Designing an antibody Fv against a Bacillaceae flagellar protein

The target is a flagellar protein from Bacillaceae, or possibly one domain of it. The site takes in a strand near the C-terminus, a neighbouring strand, and the surrounding helices and loops.

Target sequence: MENGIEKLKHLPLSLYRPIQKKQNDTSFQTLFQEKLTISKHARARLDERNIVISDEKWNLMEDRLSEAKQKGIQDALFLSNEGAFIISVKNSTLITAMNRKEAASQIFTNINGTILLD

Starting antibody: VH: QVQLVQSGAEVKKPGSSVKVSCKASGGSFRNYAISWVRQAPGQGLEWMGGIIPHWGITNYAQKFQGRVTITADESTSTAYMELSSLRSEDTAVYYCARGRLYKGKLVFGFFHGLDIWGQGTTVTVSS VL: QSALTQPASVSASPGQSITISCTGTSSDVVNLNFVSWYQQHPGKAPKLLIFDVSKRPSGVSHRFSGSKSGNTASLTISGLQAEDEADYYCSSGPNYNNQVFGTGTKVTVL

A model of the two together, with the target as the first chain:
Amino acid sequence: MENGIEKLKHLPLSLYRPIQKKQNDTSFQTLFQEKLTISKHARARLDERNIVISDEKWNLMEDRLSEAKQKGIQDALFLSNEGAFIISVKNSTLITAMNRKEAASQIFTNINGTILLD
Amino acid sequence: QVQLVQSGAEVKKPGSSVKVSCKASGGSFRNYAISWVRQAPGQGLEWMGGIIPHWGITNYAQKFQGRVTITADESTSTAYMELSSLRSEDTAVYYCARGRLYKGKLVFGFFHGLDIWGQGTTVTVSS
Amino acid sequence: QSALTQPASVSASPGQSITISCTGTSSDVVNLNFVSWYQQHPGKAPKLLIFDVSKRPSGVSHRFSGSKSGNTASLTISGLQAEDEADYYCSSGPNYNNQVFGTGTKVTVL
Repeated sequence: MENGIEKLKHLPLSLYRPIQKKQNDTSFQTLFQEKLTISKHARARLDERNIVISDEKWNLMEDRLSEAKQKGIQDALFLSNEGAFIISVKNSTLITAMNRKEAASQIFTNINGTILLD
Repeated sequence: QVQLVQSGAEVKKPGSSVKVSCKASGGSFRNYAISWVRQAPGQGLEWMGGIIPHWGITNYAQKFQGRVTITADESTSTAYMELSSLRSEDTAVYYCARGRLYKGKLVFGFFHGLDIWGQGTTVTVSS
Repeated sequence: QSALTQPASVSASPGQSITISCTGTSSDVVNLNFVSWYQQHPGKAPKLLIFDVSKRPSGVSHRFSGSKSGNTASLTISGLQAEDEADYYCSSGPNYNNQVFGTGTKVTVL
């Protein structure tokens, strides 16, 4: 397993942006927008597979997270050219990531939502 | 116009297998999921499983897990369903159908409404 | 058994409106936010009428409308016509891994 320097190369910069505590529209928008976190396991998988998620795709994933919660989705599969991502909608967490080859050999149980990111 | 064209009718003996093909003409499998749905004589519709061909991702109804195999060849825009250990109650019309996956659109499971259906393939299982 | 229950049959005269119900059966079963409706004439493949509760594909008559309330989805056919005589199925998923079709409703135009 490679150490943390490789992680920084493969993650969108928005994941490292600290939340500024501004008393303006940011507080209101945070109330209506879900933030997606990355589990330790998912971080390791992204690094091992050299998967980089663009800021555009990350924003789309977060936008869809809010809709998924409203529509009763608990676990979702997000599909992109870079890979397949399993999202715990309940916990607002990227659980794991896999490349296309791994996704094709996987049997996905307990997934009740799917989103194509590309 | 996209059409789903299925292979012809089959007569099979119990214990054997059948493999039905489903070819998309006038289009490709990109951004689609392909479902297999069967209908026994005088009965309703029963979902068997499906595949997202571009990704090779499959899902099967629990009832058919272990007996059904669904595959696809994106280069020929053809999906396949193989049902093994056939019994007389597997006598049915077998349909393939597609659901579109739009960028950014949330769908339930792997499928988003089945908007185009093949003509159906009759499989008769008799001794 | 199917997790989506429909009445076995519904009948009405031309020009009238009918409503076909589709009811989920248990707490871990069906997400009706994604329900679809299909029409099937004898000997033909099903045709998609409604998806995502209330959306109509291009080419489907505005006489077909969908809604949901609680654990029941509904298909309404207004201005009933002879060609509406067919079997109708709702569909959604009871589990994360399965699509389920409702029990089906035969519509008869009197």

Every structure and binding outcome here comes from computation, not from experiment. Numbering is sequential along each chain. Antibody residues are marked heavy-chain or light-chain, and all others belong to the target. Each trial mutates the template, the best design so far.

1. Problem: If we introduce light-chain P94T and Y96Q, does predicted binding go down? Solution: No, it goes up, and both mutations enter the template. In CDR-L3, the glutamine gives up the tyrosine's packing against Asn110 and Ile111, while position 94 has no lasting contact either way. Elsewhere, heavy-chain Thr58 gains a backbone hydrogen bond with Phe108, but the local contacts do not explain the improvement.

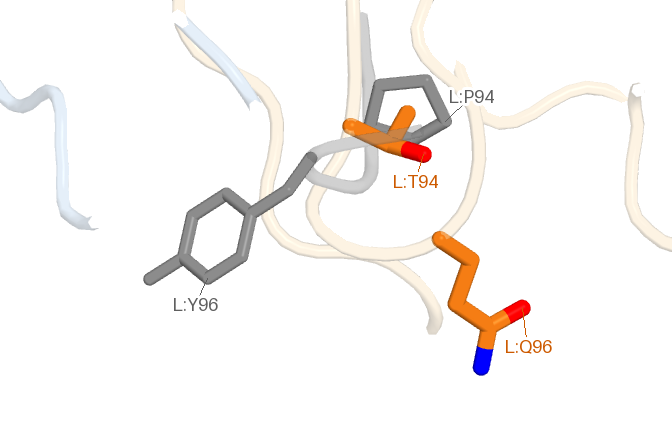
Light-chain P94T and Y96Q, with old side chains gray and new ones orange; target residues, otherwise blue, are too distant to appear. These views use one predicted model apiece and draw its polar contacts as dashes; the text goes by what most predictions agree on, which may be fewer bonds.

2. Problem: How does heavy-chain W55F/L106I/F108S stack up against the template on predicted binding? Solution: Ahead of it, so all three carry forward. In CDR-H2, the smaller ring keeps Leu79, Ser80 and Arg100, trading other contacts for Leu116. In CDR-H3, isoleucine reaches hydrophobic Ile73 and Ile115, and serine replaces aromatic packing with a hydrogen bond to the Asn112 backbone. Any of these could contribute.

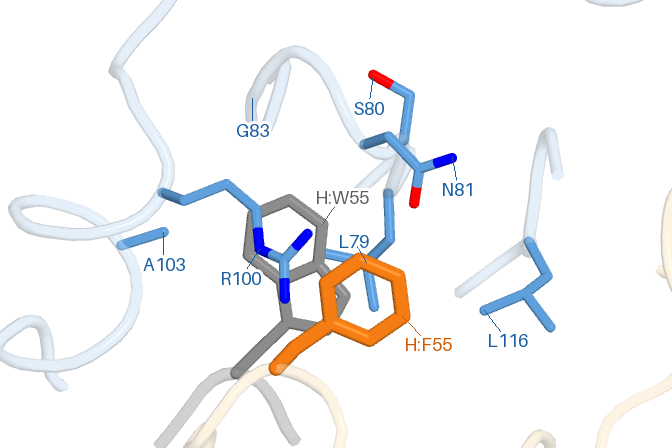
Heavy-chain W55F beside target Leu79, Ser80, Arg100 and Leu116.

3. Problem: What do heavy-chain V107T and light-chain N33G do to predicted affinity? Solution: They lower it sharply, and the template stays. Threonine keeps the backbone pairing with Thr114 but exchanges packing for another hydrogen bond. Glycine in CDR-L1 loses the asparagine's packing and hydrogen bond with Lys71. The two effects cannot be separated.

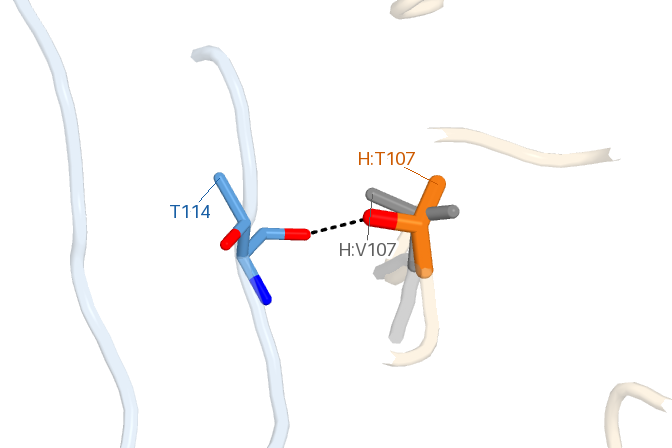
Heavy-chain V107T beside target Thr114.

4. Problem: With heavy-chain T58A and H112D, does modelled binding drop? Solution: No, it rises, and this becomes the template. Position 58 only grazes the target and position 112 has no stable contact, before or after. The benefit may be indirect: heavy-chain Asn59 now meets Ile107, heavy-chain Lys103 meets Leu60, and heavy-chain Lys105 pairs with the Leu116 backbone.

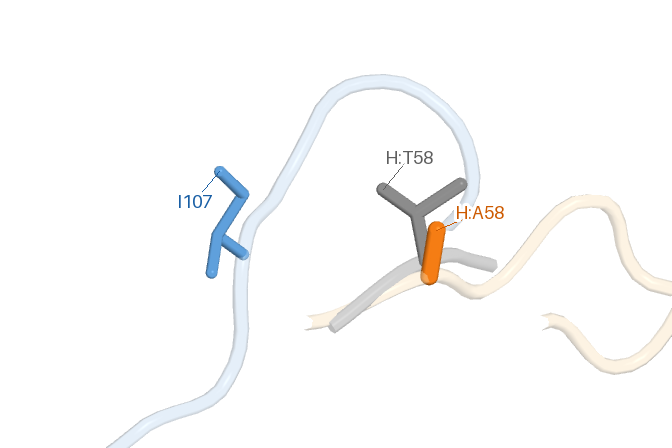
Heavy-chain T58A near target Ile107.

5. Problem: How does heavy-chain F55L/G104Y compare with the template on predicted binding? Solution: Far behind it. Leucine holds Leu79 and Arg100 but loses the ring's reach to Ser80 and Leu116. Tyrosine adds packing against Leu60 and Leu117, yet the glycine's backbone hydrogen bond to Arg64 disappears, perhaps because the added bulk shifts the loop.

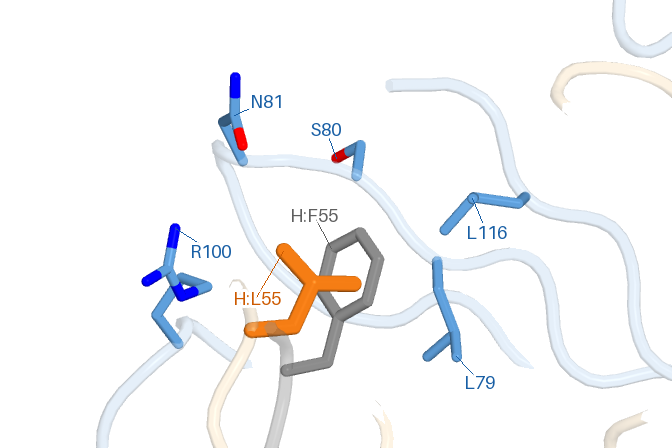
Heavy-chain F55L among target Leu79, Ser80, Arg100 and Leu116.

6. Problem: What do heavy-chain K103Y and I106M do to computed affinity? Solution: They lower it. Tyrosine preserves the lysine's packing but, being uncharged, loses its salt bridge with Glu56. Methionine leaves the helix residues Arg64, Glu67 and Ala68 for a patch including Ile73, Phe78 and Thr114. The new packing apparently fails to compensate.

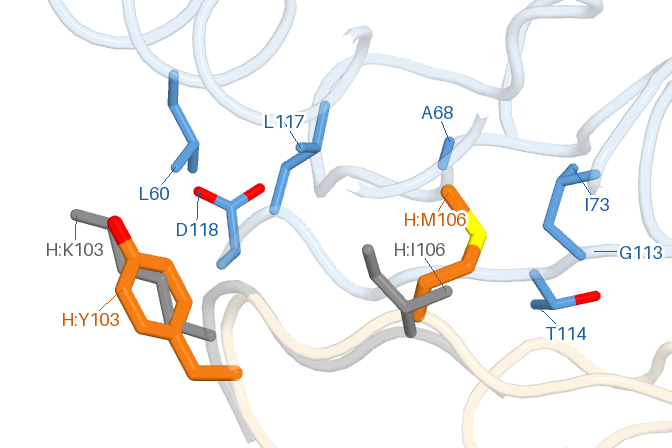
Heavy-chain K103Y and I106M with target Leu60, Ala68, Ile73, Thr114 and Asp118.

7. Problem: If we introduce heavy-chain F55A, V107I and S108D, does predicted binding go down? Solution: Yes, steeply. Alanine is too short to cover the surface around Leu79 and Arg100, and aspartate cannot donate the serine's hydrogen bond to Asn112. Isoleucine keeps the backbone pairing with Thr114 and adds packing, so the other two mutations are likelier causes.

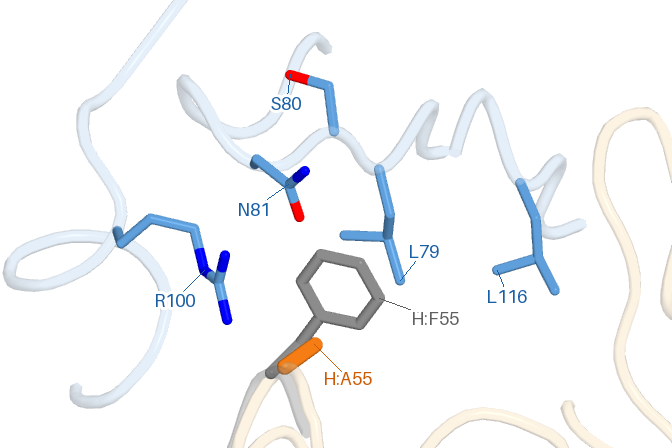
Heavy-chain F55A with target Leu79, Arg100 and Leu116.

8. Problem: Where does heavy-chain H54Y/I57T with light-chain N33Q stand on predicted binding? Solution: Roughly level with the template, which is retained. Tyrosine keeps the histidine's hydrogen bonds and adds packing against Asn81, while threonine holds Phe108 but loses Leu79 and Ala103. Glutamine moves from Lys71 to Gly72 and Asn112. Gains and losses may cancel.

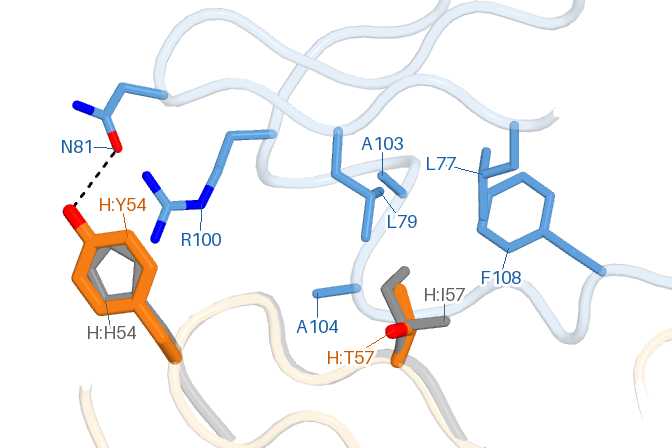
Heavy-chain H54Y and I57T near target Leu79, Asn81, Arg100 and Phe108.

9. Problem: What do heavy-chain I106L and V107S do to expected affinity? Solution: They reduce it. Leucine exchanges Arg64 for Ile73, and serine adds a hydrogen bond to the Thr114 backbone. Nearby, heavy-chain Lys103 loses Leu60 and heavy-chain Lys105 loses its pairing with Leu116, suggesting that CDR-H3 sits less snugly.

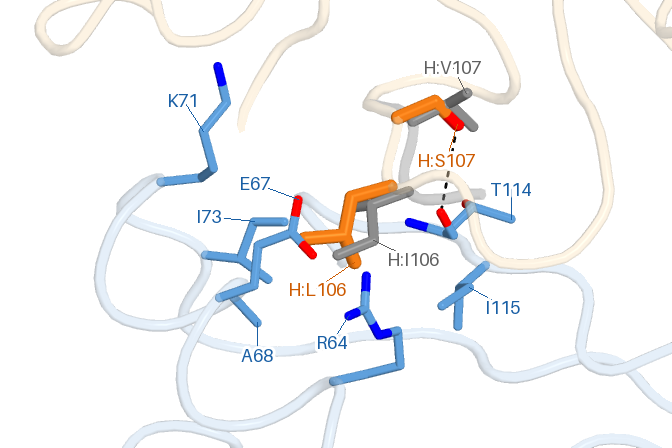
Heavy-chain I106L and V107S beside target Arg64, Ile73, Thr114 and Ile115.

10. Problem: With heavy-chain L101Y and light-chain N97Y, does modelled binding fall? Solution: Yes, it drops. The heavy-chain tyrosine keeps Leu116 and adds Thr114. The light-chain tyrosine gains Leu77 and a hydrogen bond to Thr114, but gives up Thr109 and a hydrogen bond to the Phe108 backbone. The compact asparagine may fit this target loop better.

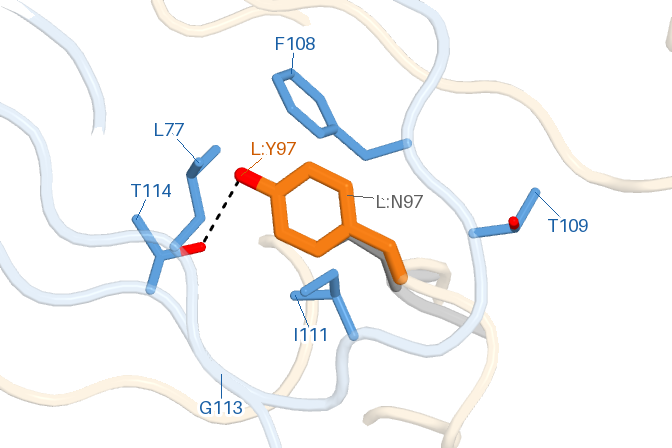
Light-chain N97Y with target Leu77, Phe108, Ile111 and Thr114.

11. Problem: How does heavy-chain G56I/A58G with light-chain N97Q stack up on predicted binding? Solution: Behind the template. Isoleucine firms up a marginal contact with Ala104, and glycine loses the alanine's faint touch on the target. Glutamine, like tyrosine before it, reaches Thr114 but forfeits Thr109 and the Phe108 hydrogen bond, again suggesting that length matters there.

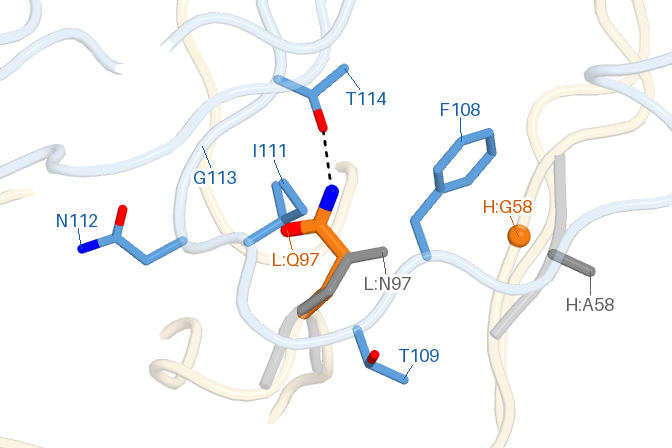
Light-chain N97Q and heavy-chain A58G with target Phe108, Thr109, Ile111 and Thr114.

12. Problem: What do heavy-chain N59M and Y102G do to predicted affinity? Solution: They lower it. Methionine loses the asparagine's packing against Ile107. The tyrosine only brushes Leu116 and Asp118, but replacing it with flexible glycine may loosen CDR-H3, which loses its Leu60 contact and a backbone bond to Leu116.

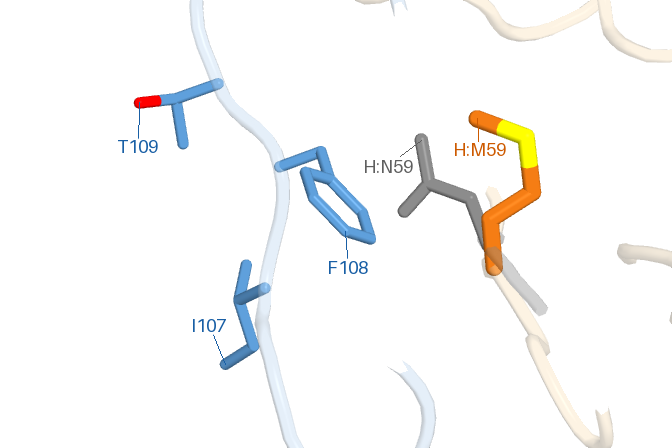
Heavy-chain N59M near target Ile107, Phe108 and Thr109.

13. Problem: If we introduce light-chain F34W and D52R, does computed binding go down? Solution: Yes, it weakens. Tryptophan lies against Lys71 and Ile73 just as phenylalanine does. Arginine removes the aspartate's salt bridge with Lys71, making charge reversal the more plausible cause, though it is not tested alone.

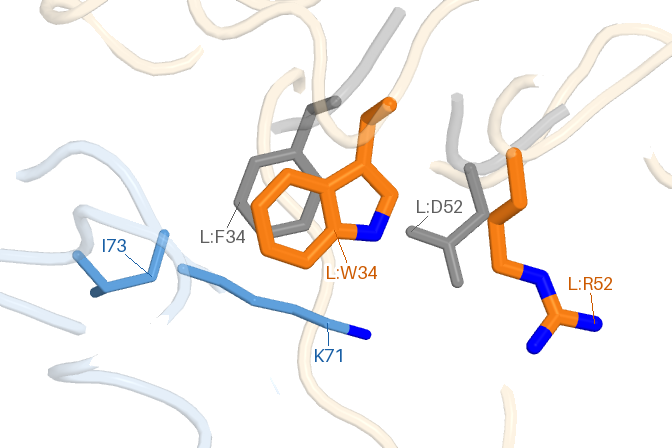
Light-chain F34W and D52R with target Lys71 and Ile73.

14. Problem: How does heavy-chain F55W/S108N compare with the template on predicted binding? Solution: Behind it. Tryptophan retains the phenylalanine's partners and adds a hydrogen bond to the Ser80 backbone, while asparagine bonds to Asn112 as serine does. These contacts leave the decline unexplained.

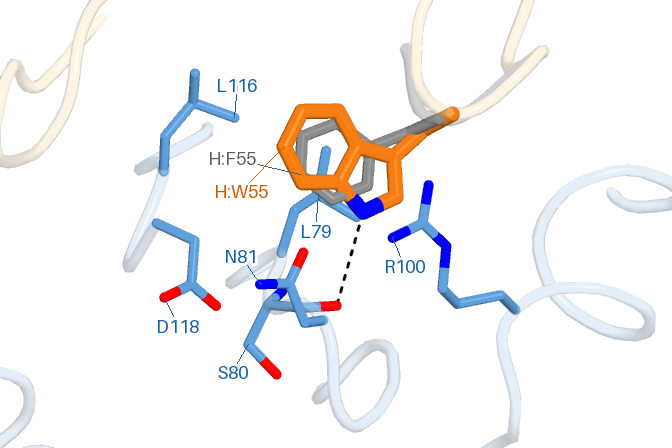
Heavy-chain F55W among target Leu79, Ser80, Arg100 and Leu116.

15. Problem: What do heavy-chain A58T, I106L and V107S do to modelled affinity? Solution: They lower it. Threonine makes no lasting contact, and neighbouring heavy-chain Asn59 loses Ile107. Leucine leaves Arg64 for Lys71 and Ile73, while serine keeps the backbone pairing with Thr114. The result echoes trial 9, without separating the two shared mutations.

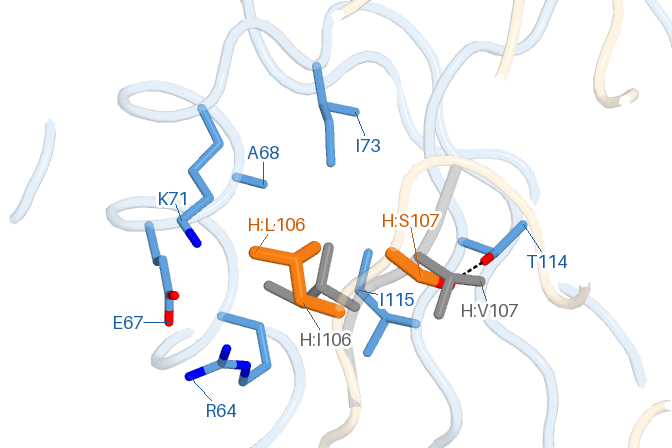
Heavy-chain I106L and V107S with target Arg64, Lys71, Ile73 and Thr114.

16. Problem: With heavy-chain I57Y and I106L, does predicted binding drop? Solution: Yes, by a wide margin. Tyrosine trades Ala103 for Leu77, and leucine again trades Arg64 for Ile73. Contacts with Ile107 and Leu60 and a backbone bond to Leu116 are also lost. The bulky ring may shift the antibody, but its share is uncertain.

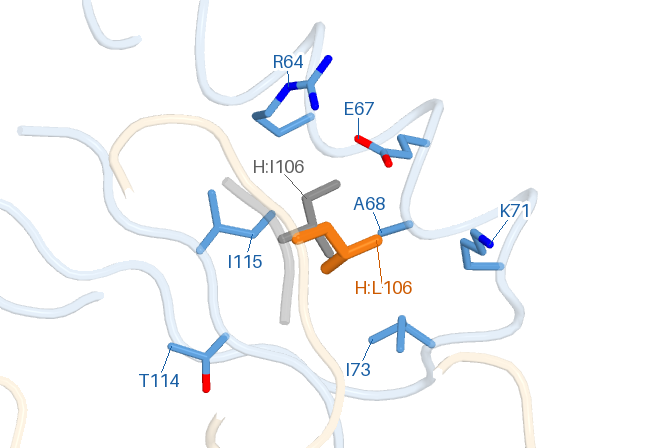
Heavy-chain I106L among target Arg64, Glu67, Ala68, Ile73 and Ile115.

The best design overall is the template from trial 4, carrying heavy-chain W55F, T58A, L106I, F108S and H112D with light-chain P94T and Y96Q. It is predicted to bind far better than the starting antibody, and its interface is modelled with confidence.

Final antibody: VH: QVQLVQSGAEVKKPGSSVKVSCKASGGSFRNYAISWVRQAPGQGLEWMGGIIPHFGIANYAQKFQGRVTITADESTSTAYMELSSLRSEDTAVYYCARGRLYKGKIVSGFFDGLDIWGQGTTVTVSS VL: QSALTQPASVSASPGQSITISCTGTSSDVVNLNFVSWYQQHPGKAPKLLIFDVSKRPSGVSHRFSGSKSGNTASLTISGLQAEDEADYYCSSGTNQNNQVFGTGTKVTVL

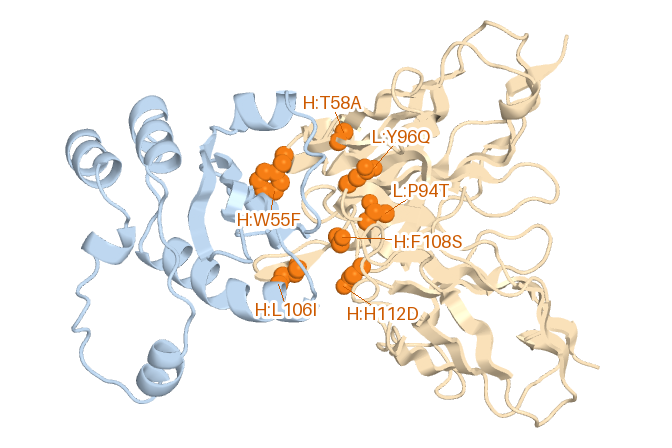
The final complex, with the target pale blue, the antibody pale orange and the mutated side chains as orange spheres.

What does this target want? The predictions favor a CDR-H3 that pairs backbone to backbone with Thr114 and Leu116. Along that loop, they favor heavy-chain Lys103 opposite Glu56, glycine at 104, isoleucine at 106 between the helix and Ile115, valine at 107, and a small hydrogen-bond donor, serine, at 108. In CDR-H2, they favor heavy-chain Phe55 and Ile57 as hydrophobic cover for Leu79, with heavy-chain Asn59 against Ile107. Light-chain Asn31, Asn33, Phe34 and Asp52 surround Lys71 with hydrogen bonds, packing and opposite charge, while light-chain Asn97 holds the loop from Phe108 to Ile111.

The predictions disfavor variants that remove either salt bridge, shrink heavy-chain 55, put bulky rings at heavy-chain 57 or 104, make heavy-chain 107 polar, or enlarge light-chain 97. Because the mutations come in groups, each single-position preference remains an inference.